# Questions about a nanobody for a PepSY domain protein

The target is a PepSY domain-containing protein from Roseobacteraceae, and the sequence here may be just one domain of it.

Target sequence: MSKLLLSTAAVLMLAAPAFAEDMKCNVPDQTTWMSQEDLTTMYVEQGYEVKNIKIDEGCYEIYGIDANGERVEIYVDPVTGIPVDAMSEESSDS

The binder is a 113-residue nanobody (VHH).

Starting sequence: QVQLQESGGGLVQPGGSLRLSCAASGTISRIPGIGWYRQAPGKERELVASINYKDRLEYAESVEGRFTISRDNVKNTLYLQMNSLKPEDTAMYYCRDEFYKSWGQGTQVTVSS

A model of the two together, with the target as the first chain:
Amino acid sequence: MSKLLLSTAAVLMLAAPAFAEDMKCNVPDQTTWMSQEDLTTMYVEQGYEVKNIKIDEGCYEIYGIDANGERVEIYVDPVTGIPVDAMSEESSDS
Amino acid sequence: QVQLQESGGGLVQPGGSLRLSCAASGTISRIPGIGWYRQAPGKERELVASINYKDRLEYAESVEGRFTISRDNVKNTLYLQMNSLKPEDTAMYYCRDEFYKSWGQGTQVTVSS
Repeated sequence: MSKLLLSTAAVLMLAAPAFAEDMKCNVPDQTTWMSQEDLTTMYVEQGYEVKNIKIDEGCYEIYGIDANGERVEIYVDPVTGIPVDAMSEESSDS
Repeated sequence: QVQLQESGGGLVQPGGSLRLSCAASGTISRIPGIGWYRQAPGKERELVASINYKDRLEYAESVEGRFTISRDNVKNTLYLQMNSLKPEDTAMYYCRDEFYKSWGQGTQVTVSS
């Protein structure tokens, strides 16, 4: 019996870098995600009107009206509901 | 909208403990995400610990097991209990409202012999 059959386990290790590229969020286990109902409640409590929620780039994306009456599109962490904006955007939302 | 004010920093020896406090002007339980960040000299601010809207906790790997974040809704205060302090924990520590992305003024923690 030849034991020269290459282990398929080594092939799996070579495939490790092929996961999602350039996604804004990287939480593939959706059982950890907030429900859309909970997410809507969170933003309504902060004064938003939530018109729609989509999944895009691994995040929830909220379409709505902010407390100032302006249309917004917000990518949010699907586990926490927190906007995923970089530090450079933190001063514009208050 | 919520104002944040940190306190409790100071000078401590390695292996010591400190508890930081962050007083909030609004109702702290209504803040969807709140946490502690730190900035060491010459480094960028990094997350230390946070609490989200369902009281889920997140810790930086470098502090897990040593630091504990908690929220006291009666005192309207966020805490960071820091145990087994090391020189690399030396930094300015900031409380942050994650939702509105606002910061407190910071409190200095210095760990040195």

The site on the target combines helical residues M42, Y43 and Q46 with loop residues M34, Y48 and V79 through P83. Numbering runs sequentially along each chain and follows no antibody scheme. Every structure and binding effect described here is computed, not measured.

Each variant is built on the current lead, the best design so far, and compared with it. The starting design is the first lead.

## 1. F99Y

Q: We are deciding which designs to keep, so should F99Y be expected to bind worse than the current lead?

A: Yes, it is predicted to bind worse and is dropped. In CDR3, F99 rests against the target's Y43, Q46, Y48 and P83. Tyrosine adds only a hydroxyl, yet the variant cannot be placed reliably on the target. This largely nonpolar pocket may have no room or partner for that group.

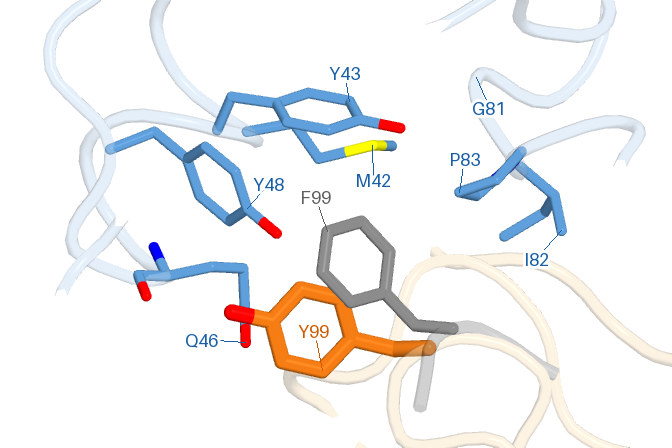
F99Y laid onto the earlier design's pose, with the old side chain gray, the new one orange, and target residues including Y43, Q46, Y48 and P83 blue. In every panel, a dashed line is a polar contact in that particular model; the text counts only contacts that most of the models share.

## 2. R56F

Q: Is R56F predicted to weaken or strengthen the association with the target?

A: It weakens the predicted association, so arginine stays. R56 in CDR2 only grazes the target's V79, but with phenylalanine the modelled pose becomes uncertain. So light a contact does not explain the loss, though removing a positive charge near an acidic target may contribute.

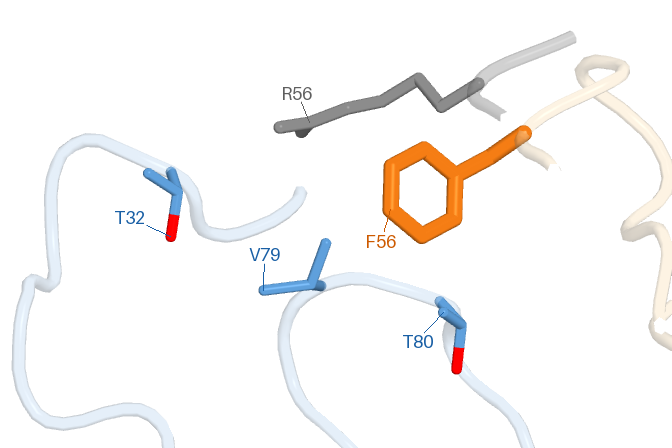
R56F with target residues T32, V79 and T80.

## 3. R56D

Q: Does R56D leave predicted binding unchanged?

A: No, predicted binding goes down, and the lead stands. Aspartate shortens the side chain beside the target's V79 and reverses its charge, and no dependable pose emerges. Since neutral phenylalanine also does worse, the likelier cause is the loss of something arginine supplies.

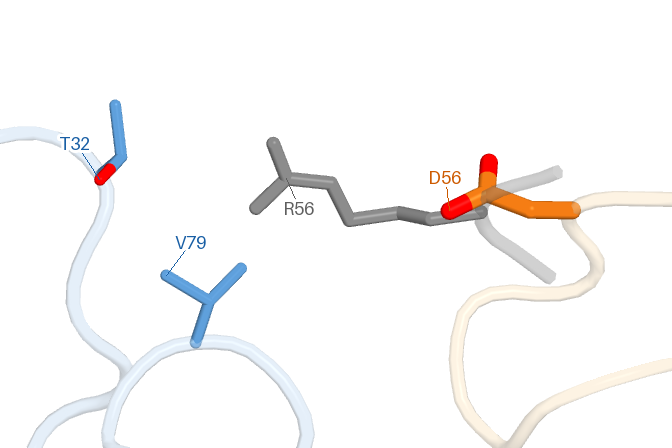
R56D with target residues T32 and V79.

## 4. E58K

Q: Should the E58K variant be expected to bind worse than the current lead?

A: No, it should bind better, and it becomes the lead. E58 in CDR2 has no lasting contact with the target, whereas K58 forms a salt bridge with the target's D77. Turning a like charge into an opposite one plausibly drives the gain.

The pose also shifts. Binder Y37 now meets target M87, binder N52 hydrogen-bonds to the backbone of target T80, and binder Y53 to target E45. The binder's P32, Y53 and F99 lose touch with the target's M42, M34 and Q46, respectively.

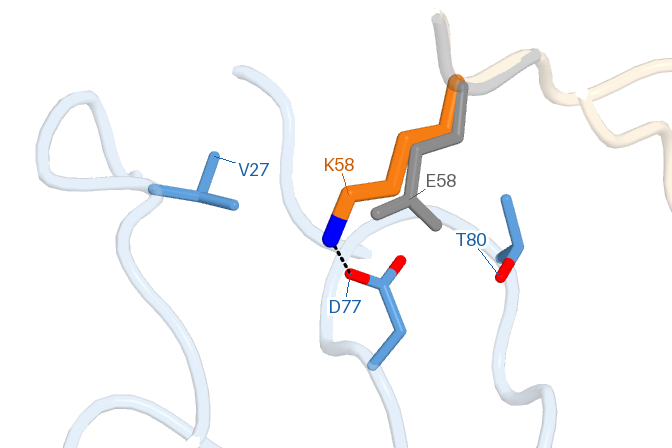
E58K with target residues V27, D77 and T80, the old binder laid onto the new pose.

## 5. Y53H and F99Y

Q: Do Y53H and F99Y together weaken or strengthen the predicted association?

A: They weaken it greatly in the prediction, and neither is kept. In the lead, Y53 of CDR2 lies against the target's M42 and hydrogen-bonds to its E45, while F99 contacts the target's M42, Y43, I82 and P83. The variant has no trustworthy pose. F99Y is a suspect from variant 1, but this pair cannot separate the effects.

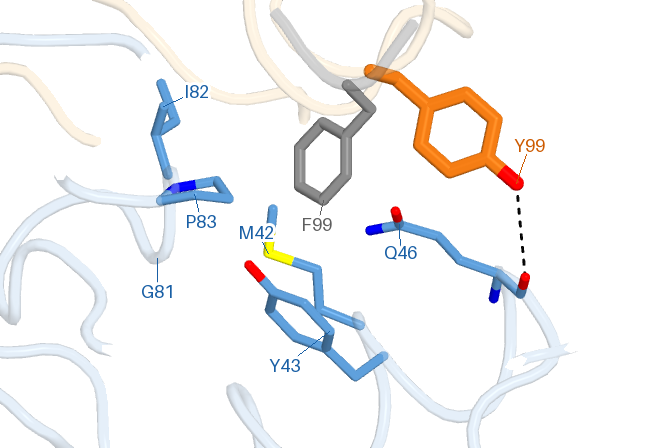
The F99Y substitution with target residues including M42, Y43, I82 and P83.

## 6. P32S and Y53H

Q: Is predicted binding unchanged by P32S with Y53H?

A: No, it falls, so both are set aside. In CDR1, S32 keeps proline's contact with the target's Q46 and adds a hydrogen bond to it. The shorter H53 still touches the target's M42 but loses the bond to E45. Elsewhere, binder F99 regains target Q46 and binder K101 leaves target A86. The new bond may not repay the lost one or the loss of proline's rigidity, though neither substitution is tested alone.

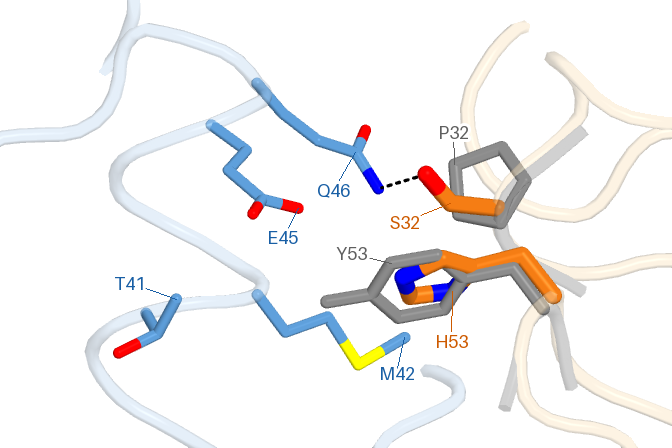
Y53H and P32S with target residues T41, M42, E45 and Q46.

## 7. L57T

Q: In choosing what to keep, should we expect L57T to bind worse than the current lead?

A: No, it is predicted to bind about the same, and the lead keeps leucine. Either side chain at this CDR2 position merely brushes the target's V79 and T80, which probably explains why a smaller, more polar residue makes little difference.

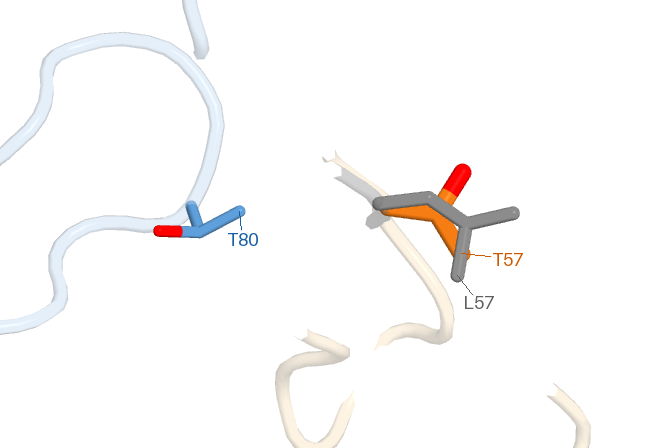
L57T with target residue T80.

## 8. R96Q

Q: Does R96Q weaken or strengthen the modelled association?

A: It weakens the modelled association and is not adopted. R96 in CDR3 hydrogen-bonds to the backbone of the target's A86, and with glutamine the binder's placement is uncertain. Glutamine can also donate hydrogen bonds, but it may lack the reach, and it offers no charge to complement the target's acidic E89 and E90.

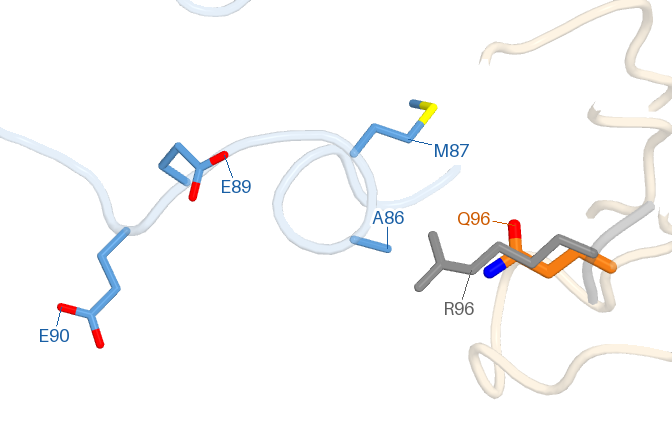
R96Q with target residues A86, M87, E89 and E90.

## 9. F99Y on the E58K lead

Q: Does F99Y alone leave this lead's predicted binding unchanged?

A: No, predicted binding drops sharply, and phenylalanine stays. F99 sits among the target's M42, Y43, I82 and P83, and tyrosine again yields no reliable pose. This substitution is therefore enough to account for a loss like that of variant 5, and the pocket seems intolerant of a hydroxyl on either lead.

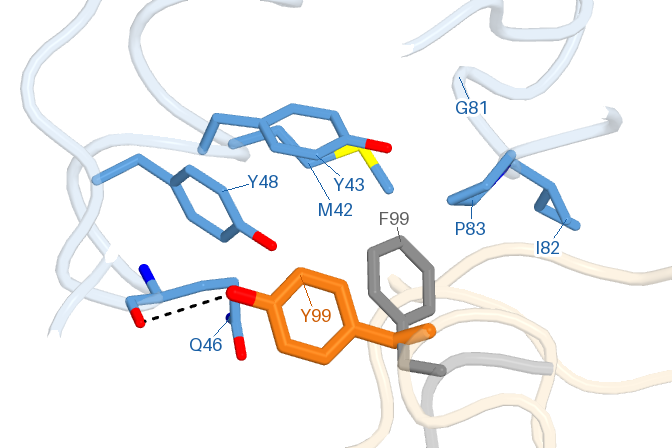
F99Y with target residues including M42, Y43, I82 and P83.

## 10. R30K and N52D

Q: Should a variant carrying R30K and N52D be expected to bind worse than the current lead?

A: No, it should bind better, and it takes over as lead. R30 in CDR1 has no persistent contact, while K30 hydrogen-bonds through its backbone to the target's Q46. In CDR2, D52 gives up asparagine's hydrogen bond to the backbone of target T80 and now only skims that residue.

The pose moves, bringing binder P32 against target M42 and binder Y53 against target M34 and T80. Binder Y37 leaves target M87, and hydrogen bonds are lost from binder Y53 to target E45 and from binder R56 to the backbone of target T32. Better nonpolar packing may explain the gain, but neither substitution can be credited alone.

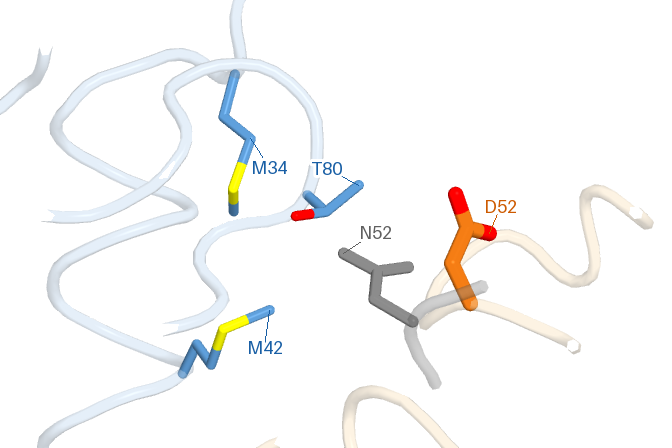
The N52D substitution with target residues M34, M42 and T80.

## 11. R56L

Q: Would R56L weaken or strengthen the association in the model?

A: It is predicted to weaken it, and the lead is unchanged. In this pose, binder R56 hydrogen-bonds to the backbone of the target's V79. Leucine has no side-chain donor and holds no regular contact with the target, which suggests that a nonpolar group cannot replace that bond.

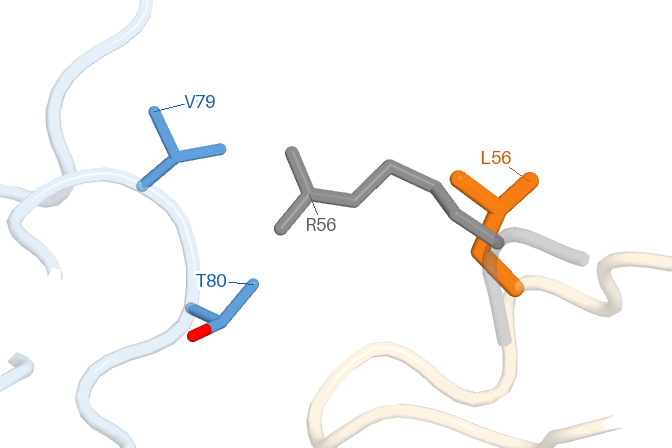
R56L with target residues V79 and T80.

## 12. P32Y

Q: Does P32Y leave the predicted binding as it is?

A: No, predicted binding goes far down, so proline stays. Binder P32 nestles against the target's M42 and Q46, and the tyrosine variant has no convincing pose. A large ring may crowd the helix, and replacing proline may also loosen CDR1.

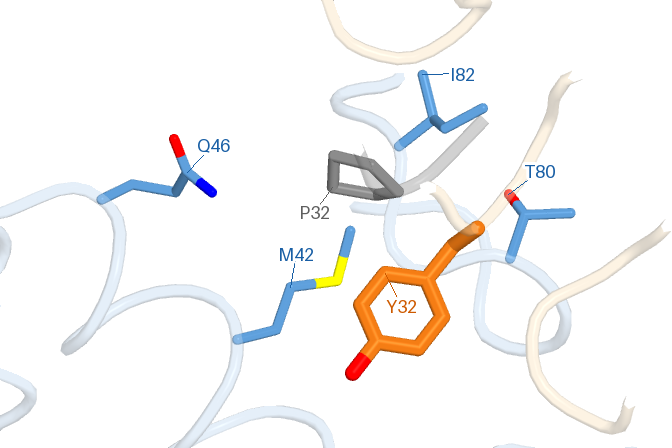
P32Y with target residues M42, Q46, T80 and I82.

## 13. G33W and E98Y

Q: As we sort the designs, should G33W with E98Y be expected to bind worse than the current lead?

A: Yes, far worse by prediction, and both are discarded. G33 in CDR1 lightly touches the target's I82, and E98 in CDR3 lies against the same residue. With both replaced, the pose is unresolved. Two bulky rings may overfill the space around I82, though either could be responsible.

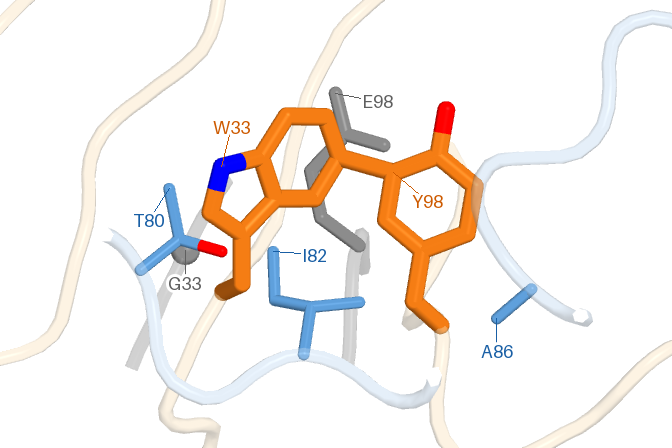
E98Y and G33W with target residues T80, I82 and A86.

## 14. K101D

Q: Is the association predicted to be weaker or stronger with K101D?

A: It is predicted to be weaker, so lysine is retained. K101 in CDR3 hydrogen-bonds to the backbone of the target's P83, while D101 makes no sustained contact. Aspartate is short, cannot donate that bond, and may be repelled by the target's nearby D85.

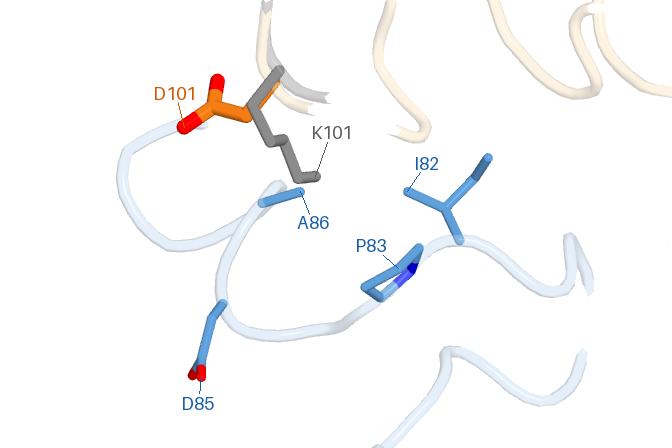
K101D with target residues I82, P83, D85 and A86.

## 15. R56Y

Q: Does R56Y leave modelled binding unchanged?

A: No, modelled binding declines, and arginine stays. The hydrogen bond to the backbone of target V79 disappears, and tyrosine finds no stable contact despite its hydroxyl. With phenylalanine, aspartate and leucine also worse, this position appears to favor a long, flexible, positively charged donor.

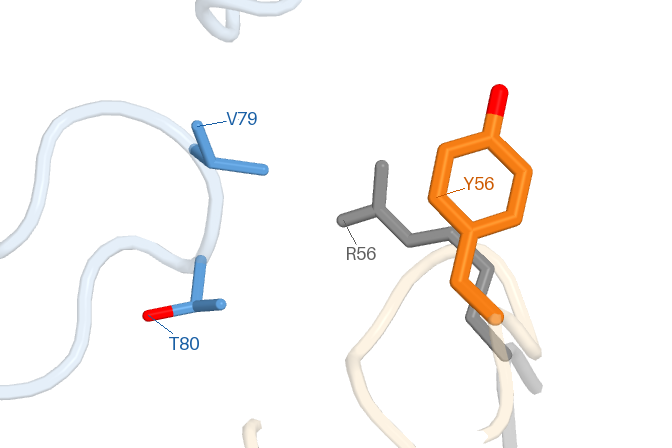
R56Y with target residues V79 and T80.

## 16. F99H

Q: Should we expect the F99H variant to bind worse than the current lead?

A: Yes, it is predicted to bind far worse and is not kept. Binder F99 is now surrounded by the target's Y43, Q46, Y48, I82, P83 and M87. With histidine, the model settles on no clear pose. Like tyrosine, it brings polar atoms into a mostly nonpolar pocket, so an aromatic ring alone seems insufficient.

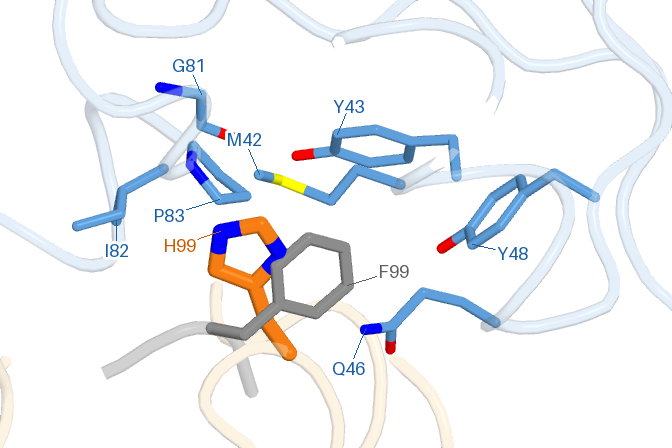
F99H with target residues including Y43, Q46, Y48, I82 and P83.

## 17. P32L

Q: Does P32L weaken or strengthen the computed association?

A: It greatly weakens the computed association, and the lead stands. Leucine might seem suited to proline's place against the target's M42 and Q46, but it gives no credible pose. Together with the tyrosine and serine variants, this suggests that proline's compact shape or backbone constraint matters more than hydrophobicity.

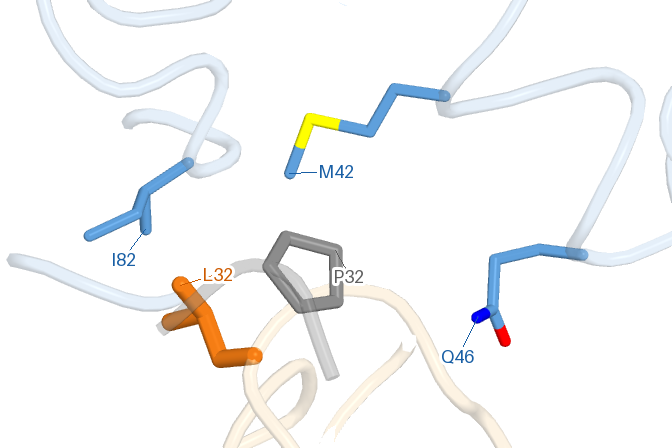
P32L with target residues M42, Q46 and I82.

## 18. K30L and F99S

Q: Do K30L and F99S leave predicted binding unchanged?

A: No, it falls steeply, and neither goes forward. The pose becomes too uncertain to assign contacts. Leucine could in principle keep K30's backbone bond to the target's Q46, whereas serine cannot fill F99's space among the target's Y43, Y48, I82 and P83. F99S is thus the likelier cause, though it is not isolated.

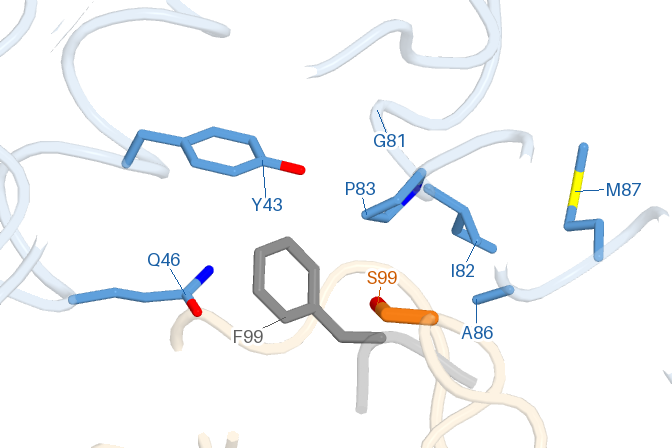
The F99S substitution with target residues including Y43, Q46, I82, P83 and M87.

## 19. Y100W

Q: In deciding whether to keep Y100W, should we expect it to bind worse than the current lead?

A: No, it should bind better, and it becomes the lead. Y100 in CDR3 hydrogen-bonds to the target's Q46 and touches its M87. W100 also hydrogen-bonds to Q46, but trades the M87 contact for packing against Q46 and Y48. The broader indole ring probably covers this patch better while still supplying a donor.

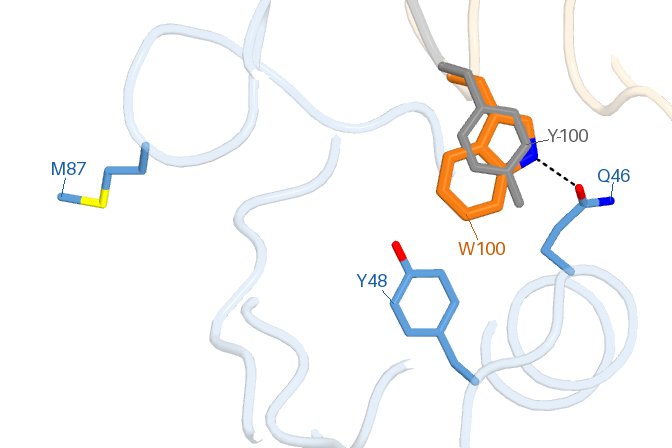
Y100W with target residues Q46, Y48 and M87.

## The resulting design

The best design is variant 19, which carries R30K, N52D, E58K and Y100W. It is predicted to bind far better than the start, and its modelled interface is moderately confident.

Final sequence: QVQLQESGGGLVQPGGSLRLSCAASGTISKIPGIGWYRQAPGKERELVASIDYKDRLKYAESVEGRFTISRDNVKNTLYLQMNSLKPEDTAMYYCRDEFWKSWGQGTQVTVSS

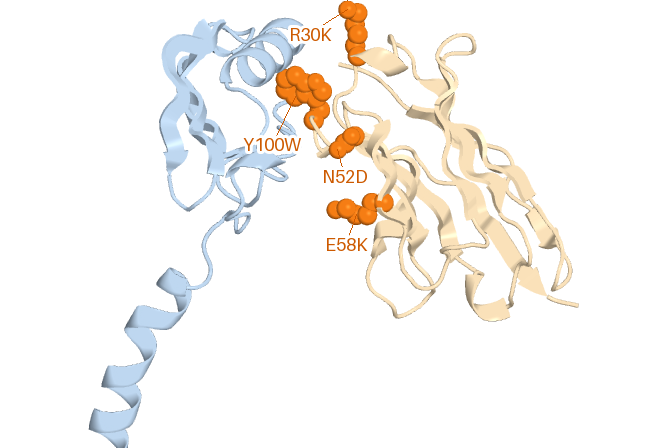
The whole final complex, with the target pale blue, the binder pale orange, and side chains that differ from the start as orange spheres.

## What this target wants from a binder

The predictions favor a nonpolar core, with binder F99 set among the target's M42, Y43, Q46, Y48, I82 and P83. Beside it, they favor tryptophan at binder position 100, packing against and hydrogen-bonding to target Q46, which the backbone of binder K30 also engages. Compact P32 fits against the target's helix, Y53 covers the target's M34, M42 and T80, and the binder's E98 rests on target I82.

Around that core, the predictions favor long, positive side chains. Binder R56 and K101 reach the target's backbone at V79 and P83. Binder R96 and K58 are also preferred, although their earlier bonds to target A86 and D77 are not among the final design's main contacts. Binder position 57 tolerates threonine as well as leucine.

The changes to avoid, by these predictions, are polar groups at binder position 99, larger residues in place of P32, paired bulky rings at 33 and 98, and loss of the basic side chains at 56, 96 and 101.